Redesigning a minibinder against a glycosyl hydrolase family 38 protein

The target was a bacterial glycosyl hydrolases family 38 C-terminal domain-containing protein.

Target sequence: MLNVEGDNIILSALKTSEDGKGIILRIYNPTDKDSTAKLRLNFSHKEFSLAKLSEEKIKSLEPESDGYYSIAVPAFKILTFKIEL

Starting binder sequence: SDDDLDDLDGDIEDLDKLPPTVKKAYKKFKKQVKEEPGLSYSEKKALIREIARDLVKYVKQKAKEEKS

The two are predicted to dock like this:
């Protein structure tokens, strides 16, 4: 359902957003080294967005030509994403 | 208060067993949650529990992979 590539990247379970309108994914970098995560969503979705920890949308993301989203994950960072179906 | 959020650590199974490097990461993630504007105390509490469980799961998964 979800493919992830990247060294030292931790993925949350998918959960329903607090507003009930989407799915939340969080990724974590537990190291002191910047990393890149590559994610593939193996299901239909209308939008994949970067969000605040509060789940407020910041910006929509677009996949690369191979269908993966390339995400920079700085050292010790939590990133939150919203998936709208 | 935000300091009461540190009392949650005792409720999370195996949190005290995390390697020192992962414990450092947990403290930094917890700080990010504590400092996030617009989160209620209840929301911060839920997020910290989620992070702690995800880190414990990660460490257990890494240990399992190294033995296989």
């Amino acid at each position: 359902m979800l493919n992830v590539e990247g060294d030292n990247i931790i993925l949350s379970a998918l959960k329903t957003s607090e507003d009930g309108k989407g799915i939340i994914l969080r990724i974590y970098n537990p190291t002191d080294k910047d990393s890149t995560a590559k994610l593939r969503l193996n299901f239909s979705h209308k939008e994949f967005s970067l969000a605040k920890l509060s789940e407020e949308k910041i910006k929509s993301l677009e996949p690369e030509s191979d269908g993966y989203y390339s995400i920079a994950v700085p050292a010790f960072k939590i990133l939150t994403f919203k998936i709208e179906l | 208060s935000d300091d009461d959020l540190d009392d949650l650590d005792g409720d999370i199974e195996d949190l005290d067993k995390l390697p020192p490097t992962v414990k450092k990461a947990y403290k930094k993630f917890k700080k990010q949650v504590k400092e996030e504007p617009g989160l209620s105390y209840s929301e911060k509490k839920a997020l910290i529990r989620e992070i702690a469980r995800d880190l414990v799961k990660y460490v257990k998964q890494k240990a399992k992979e190294e033995k296989s």

All structures and binding outcomes here were predicted, and none was checked by experiment.

The first design made two changes in the binder's helix 2, K24R and F29M, and predicted binding stayed about the same. Arginine rested against target F76 as lysine had. Methionine kept the phenylalanine's hydrophobic partners, target Y28, F76 and I78, but gave up N29, P30 and K77. Elsewhere, binder Y58 gained a hydrogen bond to target N8, while binder E50 lost its salt bridge to target R26. The starting sequence remained the incumbent.

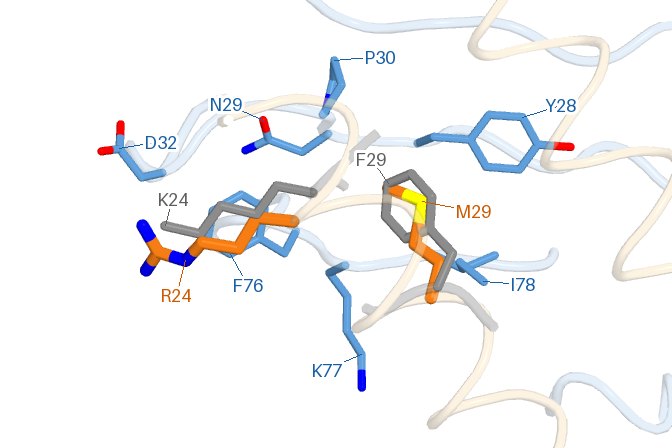
F29M and K24R near target Y28, F76 and I78, with old side chains in gray, new ones in orange and target residues in blue. These views use one predicted model apiece and draw its polar contacts as dashes; the text goes by what most predictions agree on, which may be fewer bonds.

I51W and Y58M, both in helix 3, gave a far poorer predicted binder. Binder I51 had sat against target Y28 and I78, and binder Y58 against target I10. The variant could not be placed reliably on the target and was dropped. Tryptophan may have been too large for the isoleucine's space, though losing the tyrosine could also have mattered.

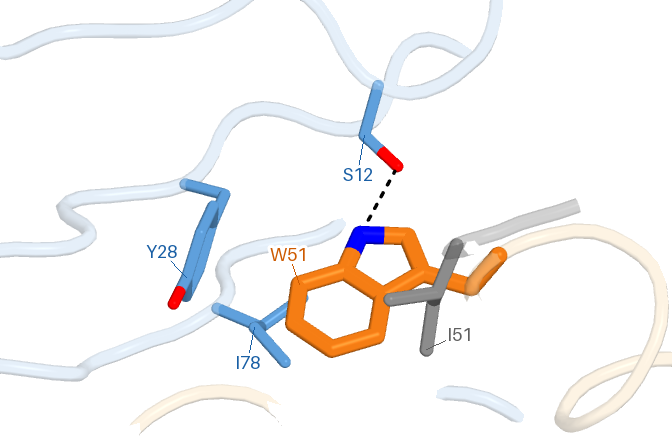
I51W beside target S12, Y28 and I78.

The next design combined F29H, Q32F, L47W and L55I, and the predicted effect was strongly negative. No dependable complex emerged. Histidine put a polar ring at a hydrophobic contact, and phenylalanine could not reproduce the hydrogen bonds from binder Q32 to the target backbone at F76 and I78. Tryptophan added bulk beside target R26 and L53, whereas binder L55 had only grazed target I10. The causes could not be separated, and none of the changes was kept.

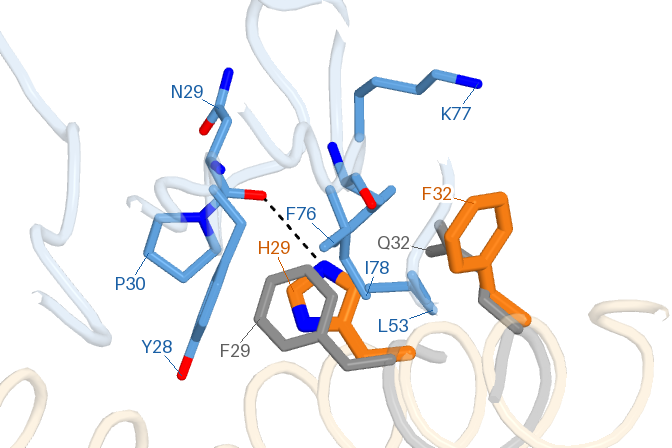
F29H and Q32F with target Y28, F76, K77 and I78.

K28M with Q32W left expected affinity essentially unchanged. Methionine lay on target F76 as lysine had, and tryptophan traded the glutamine's backbone hydrogen bonds for packing against target F76, K77 and I78. Binder T21 and E36 picked up contacts, while binder F29 and E50 lost some. Gains and losses apparently balanced, so the incumbent stayed.

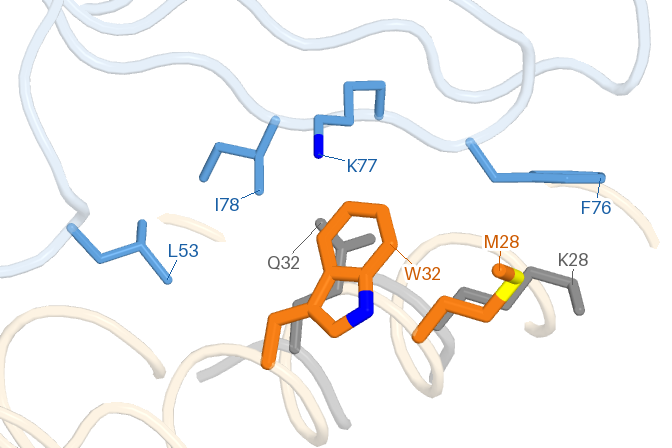
Q32W and K28M alongside target F76, K77 and I78.

A25Y and I51T were expected to reduce affinity sharply and were discarded. The model found no convincing binding arrangement. The small binder A25 had fitted against target P30 and F76, where tyrosine probably lacked room, and threonine offered target Y28 and I78 a smaller, more polar partner than isoleucine.

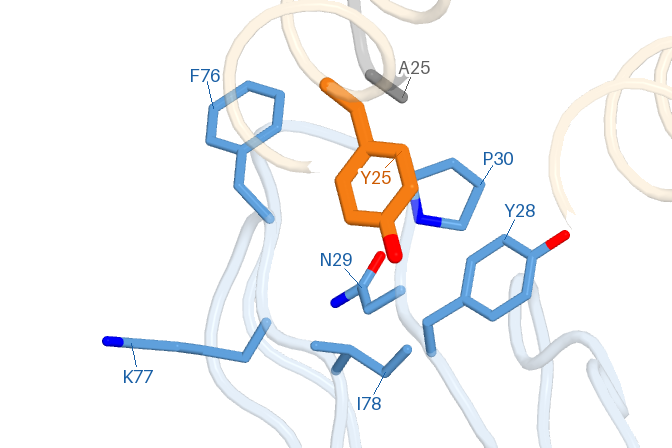
A25Y near target Y28, P30 and F76.

K23R, K28H, E43Q and L47I together made a better predicted binder, which became the incumbent. In helix 3, binder Q43 formed a hydrogen bond to target E18, an acid that the original glutamate may have repelled. Binder I47 kept contact with target R26 but let go of L53. In helix 2, H28 stayed on target F76, Q32 added packing against target K77, and R23 had no lasting contact. The acid-to-amide swap was a plausible source of the gain, but it was never tested alone.

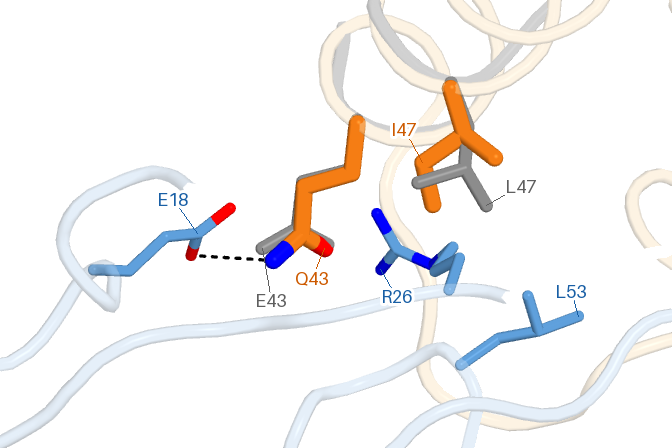
L47I and E43Q with target E18, R26 and L53.

Against this incumbent, the predicted effect of K24R and I51V was neutral, and neither was retained. Arginine again leaned on target F76. Valine, one carbon smaller than isoleucine, still met target Y28 but no longer reached I78, suggesting that binder position 51 tolerated a little trimming if it stayed hydrophobic.

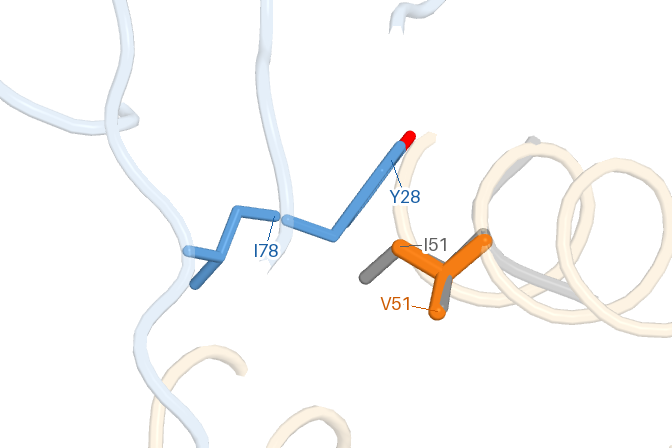
I51V next to target Y28 and I78.

A design carrying H28Y and Y58K was a poorer predicted binder and was set aside. The new tyrosine kept the contact with target F76. Lysine at 58 still touched target I10 and hydrogen-bonded to the backbone of target L11, but lost the ring's packing on target P30. Binder L55 gained contact with target Y28 as binder I51 and D54 lost their packing there, and binder Q32 lost its bond to target F76. The new hydrogen bond apparently did not repay this wider disturbance.

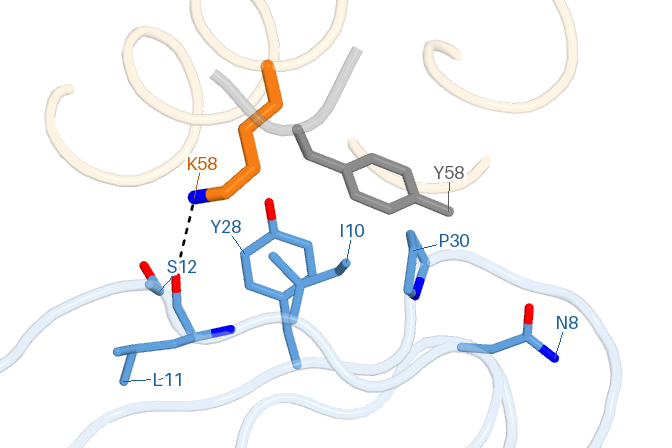
Y58K among target I10, L11 and P30.

For F29I with Q32W, the predicted effect was large and negative. Isoleucine reached only target Y28 and I78, missing F76, while tryptophan lay against target F76 and K77 without the glutamine's backbone bonds. Since Q32W had been tolerated in a design that retained binder F29, suspicion fell on the shorter, branched isoleucine or on the pairing. The incumbent stood.

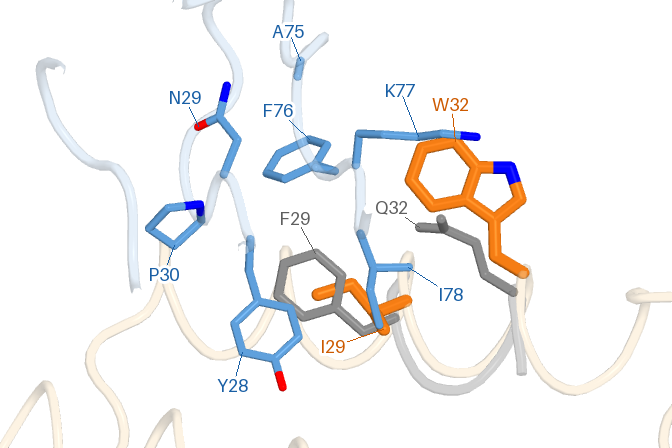
F29I and Q32W facing target Y28, F76, K77 and I78.

A25K and E36W produced a much poorer predicted binder and were not kept. Lysine held the alanine's contacts and added a hydrogen bond to the backbone of target P30, and tryptophan, in the loop after helix 2, reached target K52 as well as L53. However, binder K24 came away from target F76, and binder F29 from target N29 and K77. A long side chain at 25 may have wedged the helix outward, consistent with the result for the A25Y design.

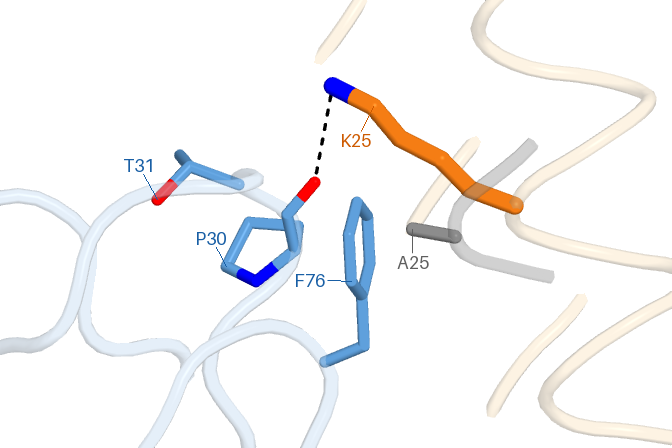
A25K beside target P30, T31 and F76.

K24D and F29L were expected to reduce affinity, so the incumbent was unchanged. Aspartate, lacking lysine's long aliphatic stem, scarcely reached target F76. Leucine kept target Y28, F76 and I78, the same partners methionine had kept in the neutral first design. That hinted at a cost from position 24, although leucine's different shape could have contributed.

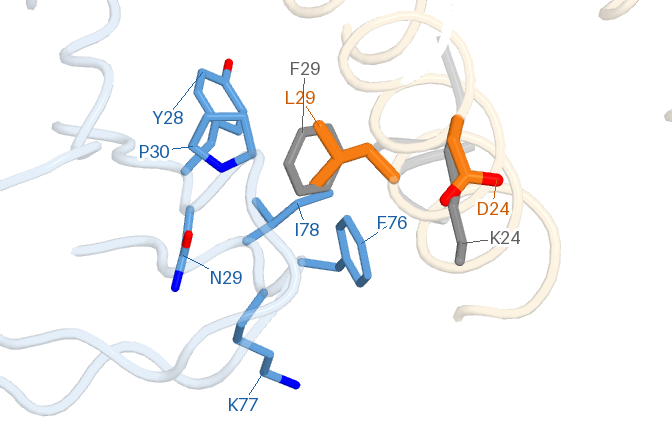
F29L and K24D with target Y28, F76 and I78.

F29M was then paired with E36D, and the predicted effect was positive. Methionine again settled on target Y28, F76 and I78, and the shorter loop acid stayed against target L53. The new contacts appeared in helix 3, where binder E50 and D54 hydrogen-bonded to target S12, and binder Y58 to target N8. Flexible methionine may have let that helix seat better, but F29M had brought no gain in its earlier setting and could not take sole credit. This design became the incumbent.

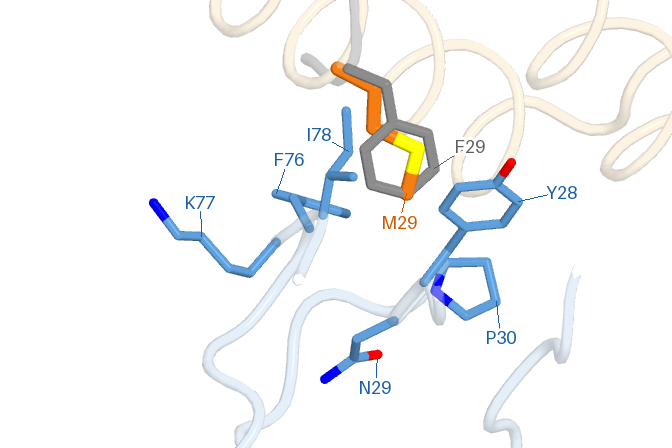
F29M amid target Y28, P30, F76 and I78.

M29N and I47M were expected to reduce affinity greatly and were rejected. The variant had no trustworthy docked structure. A short, polar asparagine was probably a poor substitute for methionine against target Y28, F76 and I78, though replacing the isoleucine on target R26 may have added to the loss.

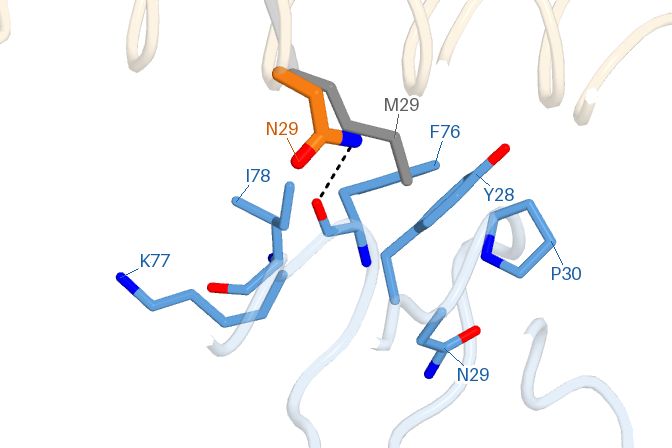
M29N near target Y28, F76 and I78.

E50T and K67A, both in helix 3, were expected to enhance affinity, and this design became the incumbent. Binder E50 had made salt bridges with target K15 and R26 and a hydrogen bond to target S12, yet threonine merely brushed target S12 and Y28. Binder position 67 had no persistent contact before or after. The contacts did not explain the gain, but the salt bridges were evidently dispensable.

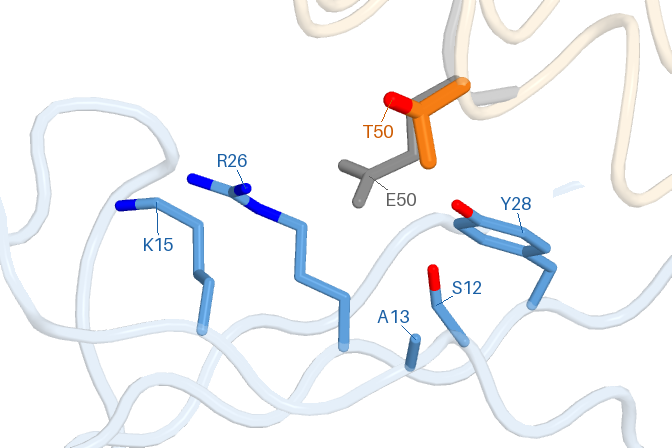
E50T with target S12, K15, R26 and Y28.

With V33F and D54E, the design was a far poorer predicted binder and went no further. Binder D54 had hydrogen-bonded to target S12 and Y28; glutamate, one methylene longer, lost both and lay against target I10 instead. Phenylalanine pressed on target L53, which valine had hardly touched, while binder M29 lost target F76 and binder D36 shifted from target L53 to K52 and S54. Either the acid's extra length or the added bulk in helix 2 could have upset the fit.

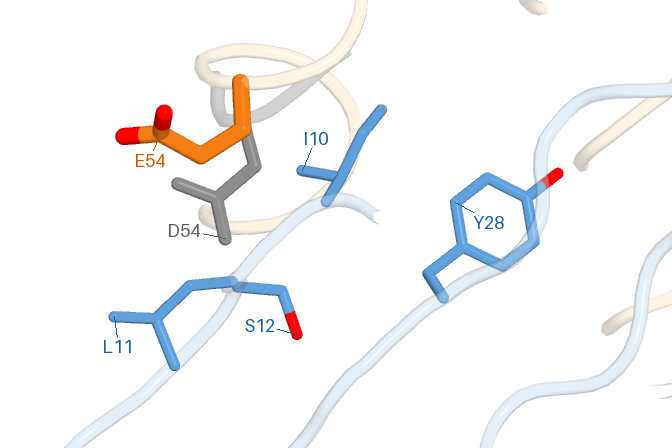
D54E beside target I10, S12 and Y28.

The predicted effect of V33F, L39F, I47L and D54Q was also strongly negative, and the incumbent held. No binding mode could be assigned with confidence. The design again enlarged binder position 33 and lengthened 54, this time removing its charge, and put a ring where loop residue L39 had fitted against target L53 and S54. I47L only restored the starting residue beside target R26, so it seemed the least likely culprit.

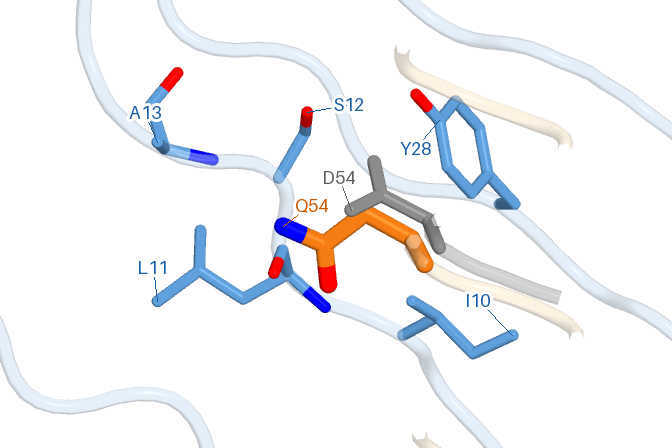
D54Q, laid onto the earlier design's pose, near target I10, S12 and Y28.

T21V and K24R made no appreciable difference to predicted binding and were not adopted. Valine made firmer contact with target T31 than threonine had, and arginine added a salt bridge to target D32 while staying on target F76. Extra contacts at this end of helix 2 seemed to count for little.

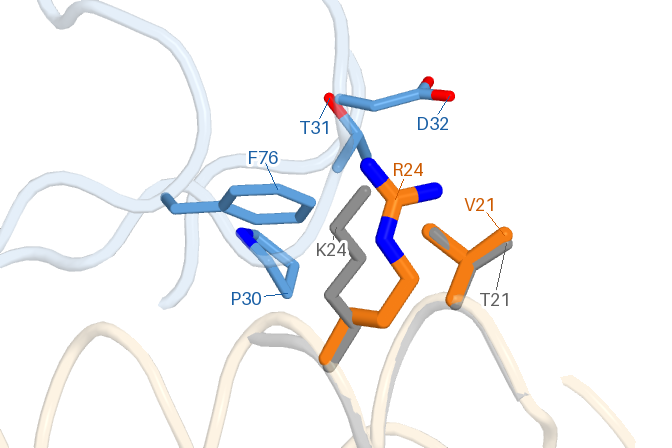
T21V and K24R with target T31, D32 and F76.

The best design overall carried K23R, K28H, F29M, E36D, E43Q, L47I, E50T and K67A. It was a far better predicted binder than the start, with a confidently modelled interface.

Final binder sequence: SDDDLDDLDGDIEDLDKLPPTVRKAYKHMKKQVKEDPGLSYSQKKAIIRTIARDLVKYVKQKAKEEAS

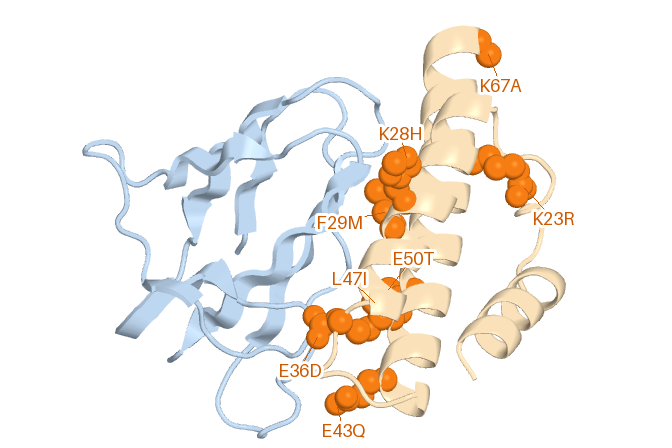
The final complex, with the target in pale blue, the binder in pale orange and side chains that differ from the start as orange spheres.

The predictions favored a binder that covered target Y28, F76 and I78 with closely fitting hydrophobic groups and bordered them with hydrogen bonds. On binder helix 2, that meant a small alanine at 25, methionine or phenylalanine at 29, and a long or aromatic side chain lying on target F76 from positions 24 and 28. Glutamine at 32 bonded to the exposed backbone of the target strand. In the binder loop, D36 and L39 covered target L53.

On binder helix 3, the favored designs had isoleucine at 47 against target R26, isoleucine or valine at 51, and aspartate at 54 to bridge target S12 and Y28. Binder Y58 lay over target I10 and P30 and joined binder K62 in bonding to target N8. Neutral residues in place of the glutamates at binder 43 and 50 accompanied gains. Because changes always came in groups, the warnings remained inferences, but the predictions disfavored designs with bulk at binder 25, 33 or 51, polar or branched aliphatic residues at 29, threonine at 51, a short acid at 24, a longer side chain at 54, or no tyrosine at 58.